# Designing an antibody Fv against a JAB domain-containing protein

The target is a JAB domain-containing protein from Actinomycetota.

Target sequence: MDLFAAIREAMISHARRCLPEEACGLLAFDGAGALRRAYCLANADHSATGFTVDPDDHFRVLGDAETRGWTVGGVFHSHPVSAATPSRTDIARSLDPTWLHVIVGLVDTDVPDVRGWRITDGEATEEPLVLVPPIASPEEKGGA

Starting Fv, numbered sequentially along each chain: VH: QVQLQQWGAGLLKPSETLSLTCGVYGESFSGHHWSWVRQPPGKRLEWIGEIRDIGYTLYHPSLKSRVTISLDMSKNQFSLNLTSVTAADTAVYFCARITISFTDPSDPWGQGTLVTVSS VL: DIQMTQSPSFVSASVGDRVTITCRASQGVHNFLAWYQQKPGKAPKLVIYAVDKLQSGVPSRFSGSGSGTEFTLTISSLQPEDFATYYCQHSLNHISFGQGTKLEIK

In silico complex, binder last:
């Protein structure tokens, strides 16, 4: 899965600004399956060890993605003090095996660790994220 | 519905410490980033830093060595201290709520406080 | 460190005119881009957030757009209350503002 530098930086910046709480958000993909946007959201739990996306926020994100021709098909959250690997709770809460799960690890806040995961039948498998470096600035395509 | 009001001394001598306070009315601190921003006369807005409702701070690197932002949860207030001021620190200072969420834009700003550092 | 550059620095326009203000970022800011309106002696007011989302209570004649490193604020038909200075702002890592665009009555 290609990860554009601007999207990676958006998730990291959101995660840092939410410390010591877990940050969370939703991921949207275009018709070709490319990750186009990270929607940075408030963590309704206000917790360092868990997260919840508010259903009203989720609904509003679906609406925005639809106007752009994108599909919401992933979630990201941060681990303020643990590795960028799914916890037992993360695995247990996964309901859709087709979603990409991105975890931003901030054990070292100066050297964040960003990893992708697929969770199927209670098993997490790493989805490698391939950083696409910026040329001058990554272009975000609006809907066509 | 949320209102920010700010106060503090507006006239300083070089080397003194700037101290401003912002009161938050109509809502609690929870779930928000609380910022200080300044505007030198005729120039652009400059972000100074922010504080979380739980005490975590982030400062602009150019000011980090001189800036402290702090909370008083019991009074629903946050404050700015900027040490070792010079004439270059003359500006209107604003407190503000700045959003971290795609779906929860924040606005308000405080009324502004002119701080003048005499040369 | 992300630099925000606005153009033009100054616009002279009449009521009813369409105005476009451009903001260029030195690197990508994703959707962490906002536009503020400021009148003399007043605090800035949020107009547009997340590139193209209209703040509550802001008239629909204001719109935002952009992709890559270039973003625009458009006022489709100027009203007397729209004459002000406009700033773009990013909040990706450290918050930074453009230098402003002063919009004056012709």
């Amino acid at each position: 899965m290609d990860l554009f530098a601007a999207i990676r930086e958006a998730m990291i910046s959101h995660a840092r600004r939410c410390l010591p709480e877990e940050a969370c958000g939703l991921l949207a993909f275009d018709g070709a399956g490319a990750l186009r946007r990270a929607y940075c959201l408030a963590n309704a739990d206000h917790s360092a060890t868990g997260f919840t996306v508010d259903p009203d926020d989720h609904f509003r994100v679906l609406g925005d993605a639809e106007t752009r021709g994108w599909t919401v098909g992933g979630v990201f959250h941060s681990h303020p003090v643990s590795a960028a690997t799914p916890s037992r709770t993360d695995i247990a809460r996964s309901l859709d095996p087709t979603w990409l799960h991105v975890i931003v690890g901030l054990v070292d806040t100066d050297v964040p660790d960003v990893r992708g995961w697929r969770i199927t039948d209670g098993e997490a498998t790493e989805e490698p994220l391939v950083l696409v470096p910026p040329i001058a600035s990554p272009e975000e395509k609006g809907g066509a | 519905q949320v209102q920010l009001q700010q106060w503090g001394a507006g006239l300083l001598k070089p080397s003194e410490t700037l101290s401003l306070t912002c009161g938050v009315y109509g809502e609690s601190f929870s779930g928000h980033h609380w910022s200080w921003v300044r505007q030198p006369p005729g120039k652009r807005l400059e972000w100074i830093g922010e504080i979380r409702d739980i005490g975590y701070t982030l400062y602009h690197p150019s000011l980090k060595s001189r800036v402290t932002i702090s909370l008083d949860m019991s009074k629903n207030q946050f404050s700015l201290n900027l040490t070792s001021v010079t004439a270059a620190d003359t500006a209107v200072y604003f407190c503000a709520r700045i959003t971290i969420s795609f779906t929860d834009p924040s606005d308000p700003w405080g009324q502004g406080t002119l701080v003048t550092v005499s040369s | 460190d992300i630099q925000m550059t606005q153009s033009p620095s100054f616009v002279s326009a009449s009521v009813g005119d369409r105005v476009t203000i451009t903001c260029r970022a030195s690197q990508g800011v994703h959707n962490f881009l906002a536009w503020y309106q400021q009148k003399p002696g007043k605090a800035p007011k949020l107009v547009i957030y997340a590139v193209d989302k209209l703040q509550s209570g802001v008239p629909s004649r204001f719109s935002g757009s952009g992709s890559g490193t270039e973003f625009t604020l458009t006022i489709s038909s100027l009203q007397p209350e729209d004459f002000a200075t406009y700033y773009c702002q990013h909040s990706l890592n450290h918050i930074s503002f453009g230098q402003g665009t002063k919009l004056e009555i012709k």

All structures and binding effects here are computational predictions, not experimental measurements.

## VL D52G

What happens when this CDR-L2 aspartate becomes glycine?

Prediction: Predicted affinity falls, and the starting design remains the running best. VL D52 forms a salt bridge with target R68, despite lying near the like-charged target D64. Glycine cannot make that bridge, but the variant's pose is too uncertain to confirm this explanation.

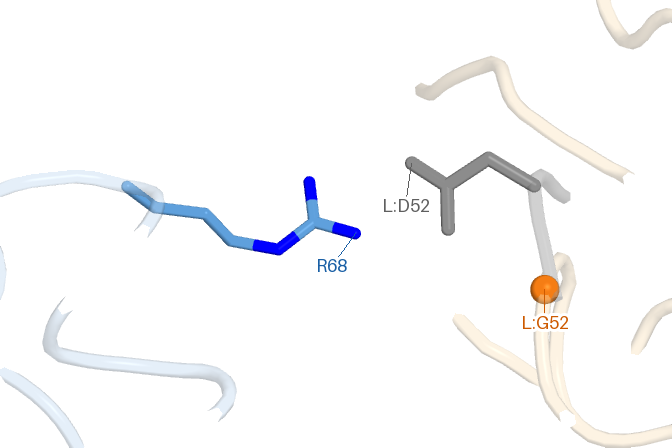
VL D52G near target R68, with the old side chain in gray, the new in orange and target residues in blue. Here and below, any dashes link polar atoms that lie close in one sampled model; the text counts only contacts that most of the models share.

## VH S101F

How does phenylalanine compare with serine in CDR-H3?

Prediction: Predicted affinity rises sharply, and the change is kept. Serine only grazes target C40, L41 and A42, whereas the ring rests against target H14, L41 and A42. Covering this largely nonpolar patch probably outweighs the lost contact between VH T103 and target R60.

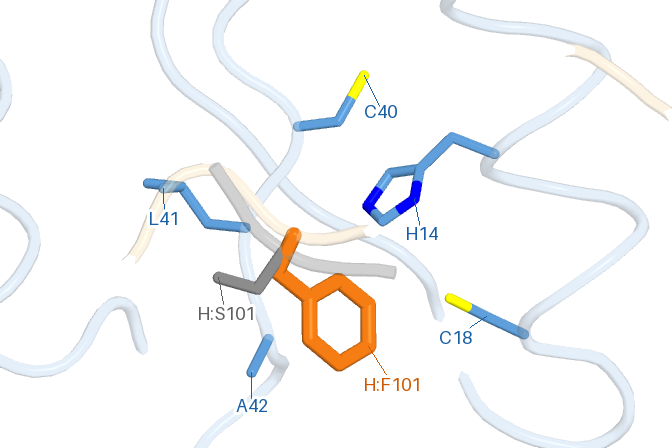
VH S101F with target H14, C18, C40, L41 and A42.

## VL N31D

What does a negative charge do at this CDR-L1 position?

Prediction: The variant becomes the running best as predicted affinity rises. Asparagine lies against target R37, and the similarly sized aspartate forms a salt bridge with it, the likely source of the gain. Elsewhere, VH L58 comes into contact with target R17.

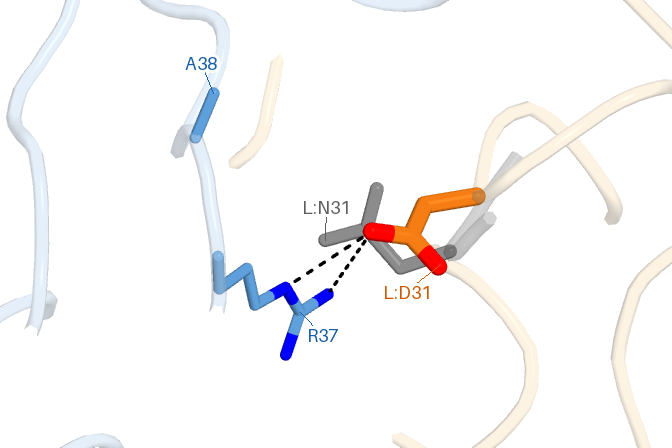
VL N31D with target R37 and A38.

## VH F102Q

Can glutamine stand in for this CDR-H3 phenylalanine?

Prediction: Predicted affinity falls steeply, so phenylalanine stays. VH F102 nestles against target Y39, L41, V61 and D64, and its backbone hydrogen-bonds to that of target C40. Glutamine retains only the contact with target Y39, suggesting that a flexible polar side chain suits this mostly hydrophobic site poorly.

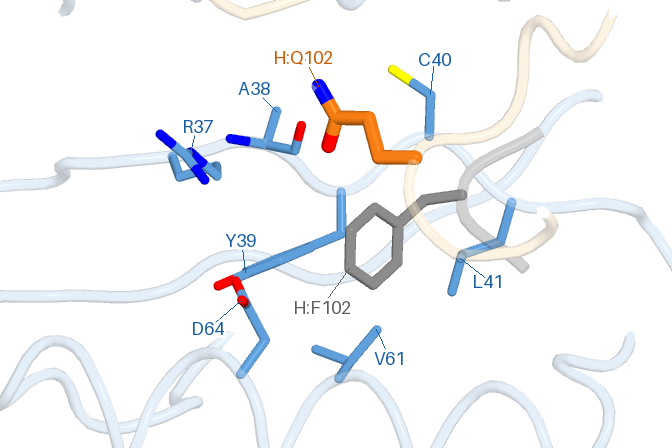
VH F102Q with target residues including Y39, C40, L41, V61 and D64.

## VH F102V

What about valine at the same position?

Prediction: Predicted affinity falls, though less than with glutamine, and the running best stands. Valine preserves the contact with target Y39 and the backbone bond to target C40, but loses target L41, V61 and D64. The site appears to reward size as well as hydrophobicity.

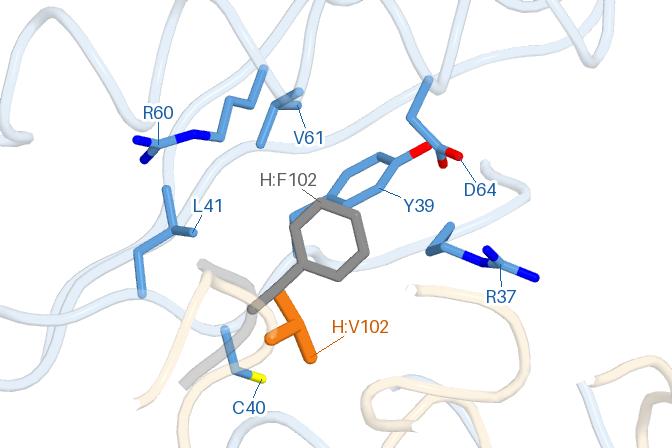
VH F102V with target residues including Y39, C40, L41, V61 and D64.

## VH E50L/R52K/D104Y

How do these changes in CDR-H2 and CDR-H3 fare together?

Prediction: A large fall in predicted affinity rules the variant out. In the running best, VH E50 forms a salt bridge with target R17, VH R52 hydrogen-bonds to the backbone of target C18 and L19, and VH D104 skims target R60. Leucine cannot replace the salt bridge, but the new pose is unreliable and no single change can be blamed.

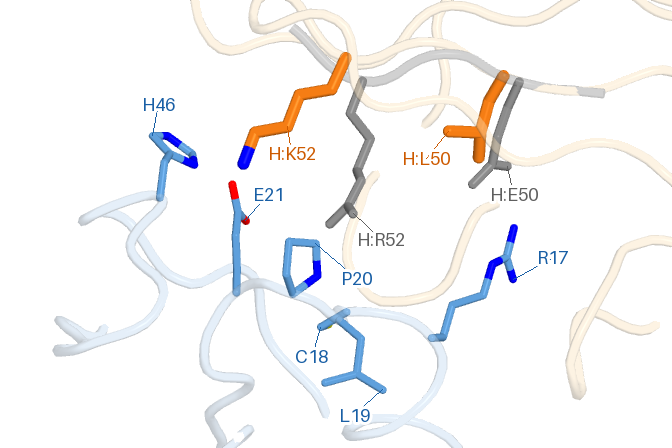
VH E50L/R52K, with the variant laid onto the earlier design's pose, near target R17, C18, L19, P20, E21 and H46.

## VH G31R with VL D52A/I95V

What follows from changing CDR-H1, CDR-L2 and CDR-L3 at once?

Prediction: Predicted affinity falls, and none of these changes is carried forward. Where glycine brushes target H46, VH R31 forms salt bridges with target D54 and D57. VL A52 gives up the bridge to target R68, while VL V95, like isoleucine, hardly reaches target R17.

VH F102 also loses target V61, and VH D104 sits near the like-charged target D57. The missing bridge fits the VL D52G result, although its share of this fall is unknown.

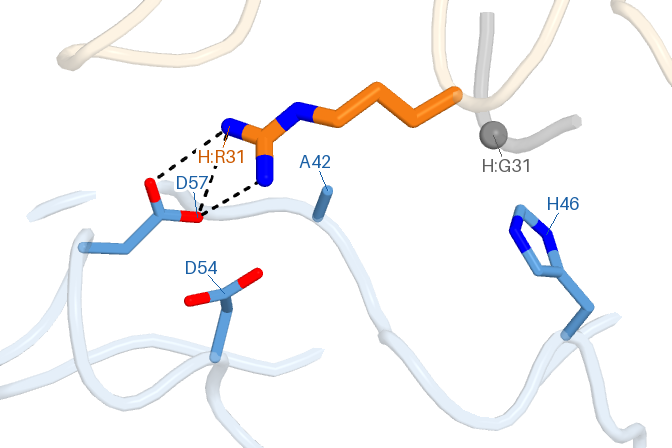
VH G31R with target A42, H46, D54 and D57.

## VH Y56A

What is the effect of trimming this CDR-H2 tyrosine to alanine?

Prediction: Predicted affinity holds about level, and the running best keeps tyrosine. The ring lies against target P20, whereas alanine just brushes target L19. The ring's contact seems to contribute little in this design.

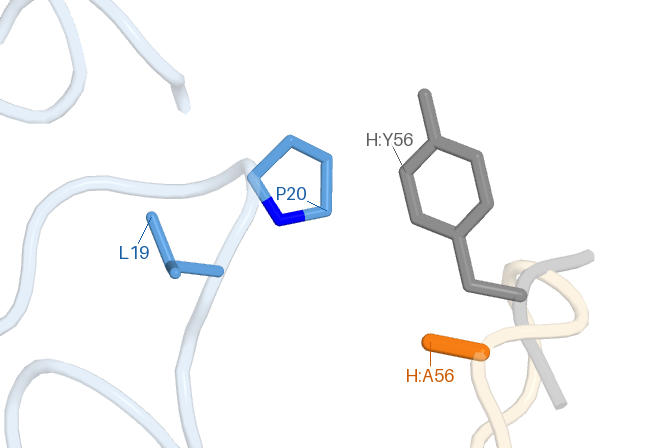
VH Y56A with target L19 and P20.

## VH R52N

How does asparagine compare with this CDR-H2 arginine?

Prediction: Predicted affinity rises, giving a new running best. Arginine hydrogen-bonds to the backbone of target C18 and L19, while asparagine keeps only the bond to L19. Elsewhere, the backbone of VL N93 gains a hydrogen bond to target S13. A smaller, neutral residue may fit more easily beside this target loop.

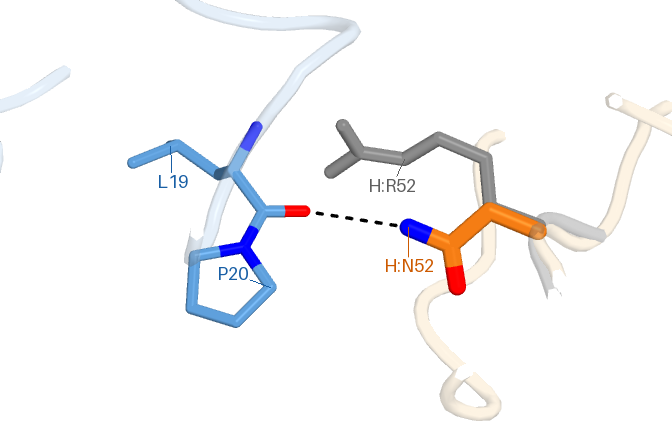
VH R52N, with the old binder laid onto the new pose, near target L19 and P20.

## VH Y56R

What happens if this CDR-H2 tyrosine becomes arginine?

Prediction: The variant is set aside after a sharp fall in predicted affinity. Tyrosine here covers target L19 and P20. Arginine still touches target L19 and hydrogen-bonds to the backbone of target R16 and L19, but leaves P20. VL K53 gains packing with target D64, while VH T103 loses target R60 and VL N93 loses its bond to target S13.

Since alanine is tolerated, the cost probably comes from introducing a long, charged side chain rather than from removing the ring.

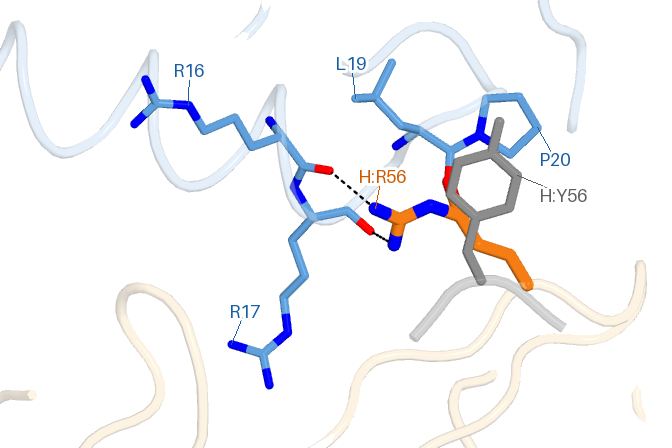
VH Y56R with target R16, R17, L19 and P20.

## VH D104P

What does proline do at this CDR-H3 position?

Prediction: Predicted affinity falls, so aspartate is retained. Aspartate has no lasting contact with the target, and proline does reach target R60. However, neighboring VH T103 stops packing against target D57 and R60, and VL N93 loses its bond to target S13. Proline's constrained backbone may reshape the loop.

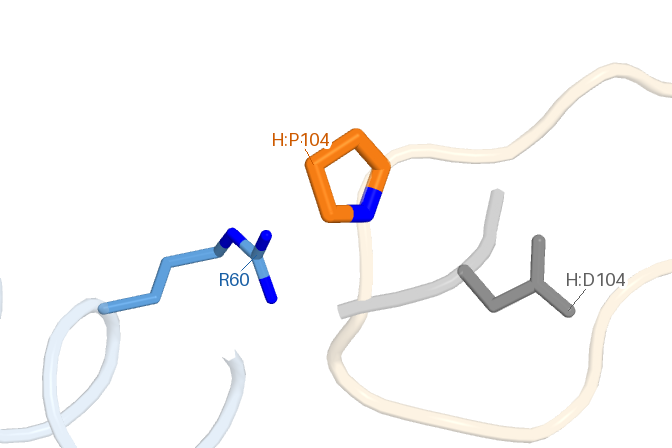
VH D104P with target R60.

## VH I54H with VL K53E/H94Y

How does this combination across CDR-H2, CDR-L2 and CDR-L3 fare?

Prediction: Predicted affinity rises, and all three changes are carried forward. VH H54 keeps isoleucine's contact with target P20 and adds packing and a hydrogen bond with target E21. VL K53E trades a salt bridge with target D64 for one with target R60, though it places a like charge near D64.

Framework residue VL Y49 also gains a hydrogen bond to target R60. Neither histidine nor tyrosine at VL 94 engages the target consistently. The new polar contacts plausibly help, but no variant separates the contributions.

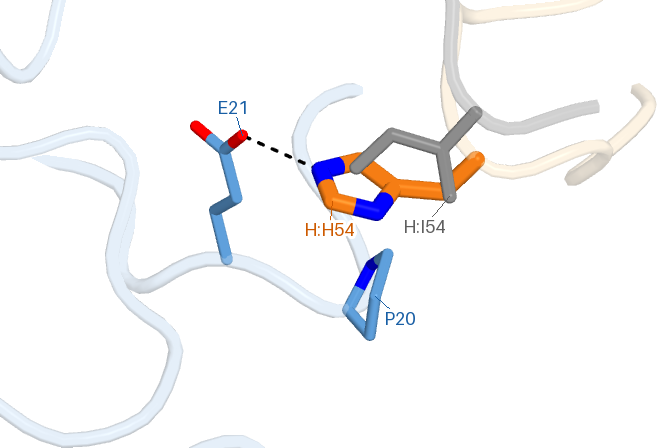
VH I54H with target P20 and E21.

## VH N52S

Can serine take the place of this CDR-H2 asparagine?

Prediction: There is little change in predicted affinity, and asparagine stays. Serine loses the hydrogen bond to the backbone of target L19 and only grazes that residue. This suggests that asparagine's advantage over arginine owes more to size or charge than to that bond.

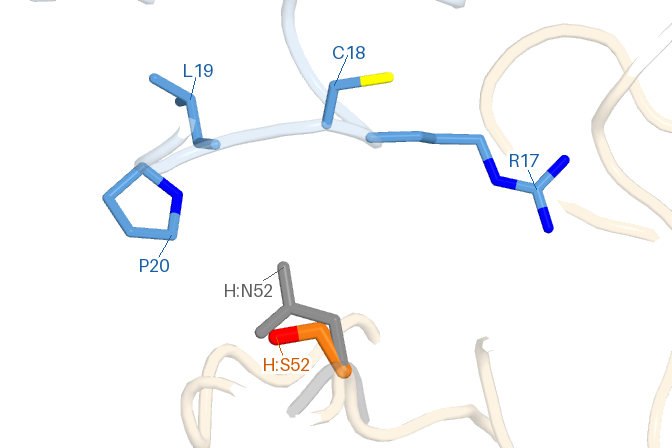
VH N52S with target R17, C18, L19 and P20.

## VH T103W

What happens when tryptophan replaces this CDR-H3 threonine?

Prediction: Predicted affinity falls, leaving the running best in place. Threonine hydrogen-bonds to target D57 and lies against target D57 and R60. Tryptophan leaves D57 and spreads over target R60, V61 and D64, while VH F102 loses target L41, V61 and D64. The bulky ring appears to crowd out its neighbor, which a new bond from VH N52 to the backbone of target R17 does not offset.

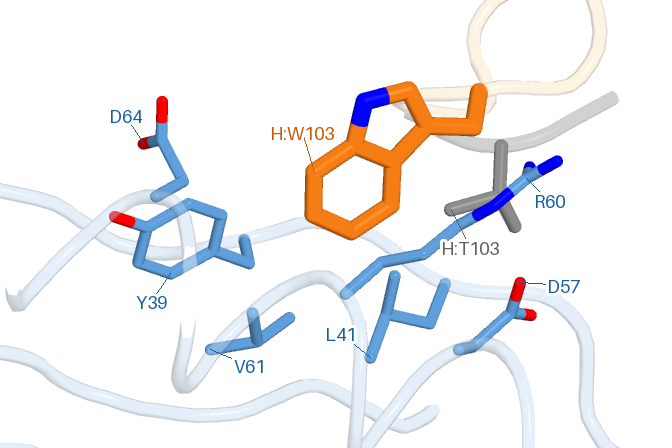
VH T103W with target Y39, L41, D57, R60, V61 and D64.

## VH D53N

What comes of neutralizing this CDR-H2 aspartate?

Prediction: Predicted affinity is essentially unchanged, and the change is not adopted. Aspartate lies near the like-charged target E21, while asparagine makes no persistent target contact. VH F101 also picks up target C18. Any repulsion from the aspartate appears to cost little.

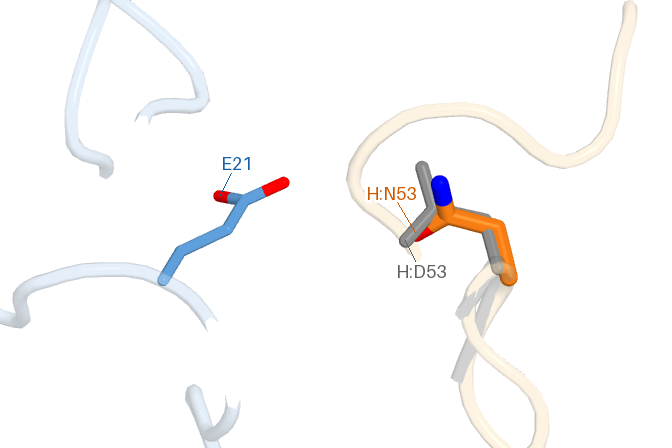
VH D53N with target E21.

## The final design

The overall best carries VH R52N/I54H/S101F and VL N31D/K53E/H94Y. Its predicted affinity is far above that of the starting design, and its interface is modelled with confidence.

Final Fv: VH: QVQLQQWGAGLLKPSETLSLTCGVYGESFSGHHWSWVRQPPGKRLEWIGEINDHGYTLYHPSLKSRVTISLDMSKNQFSLNLTSVTAADTAVYFCARITIFFTDPSDPWGQGTLVTVSS VL: DIQMTQSPSFVSASVGDRVTITCRASQGVHDFLAWYQQKPGKAPKLVIYAVDELQSGVPSRFSGSGSGTEFTLTISSLQPEDFATYYCQHSLNYISFGQGTKLEIK

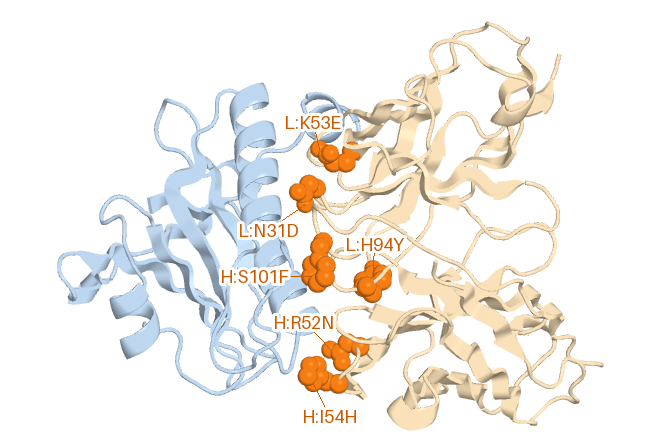
The whole final complex, with the target in pale blue, the binder in pale orange and side chains that differ from the start as orange spheres.

## What this target wants from a binder

Most clearly, the predictions favor large hydrophobic rings in CDR-H3: VH F101 against target H14, L41 and A42, and VH F102 against target Y39, L41 and V61. Beside them, the compact, polar VH T103 bonds to target D57 without crowding.

They also favor acidic partners for the target's arginines. VL D31 with target R37 and VL D52 with target R68 have support from single changes. VH E50 with target R17 and VL E53 with target R60 fit the pattern, but are tested only in combinations. Along target L19 to E21, a small neutral residue suits VH 52, and histidine at VH 54 is part of a favorable combination.

The predictions argue against glutamine or valine at VH 102, tryptophan at VH 103, proline at VH 104, arginine at VH 56 and removing the acid at VL 52. A new contact is worth little if it displaces those that already carry the interface.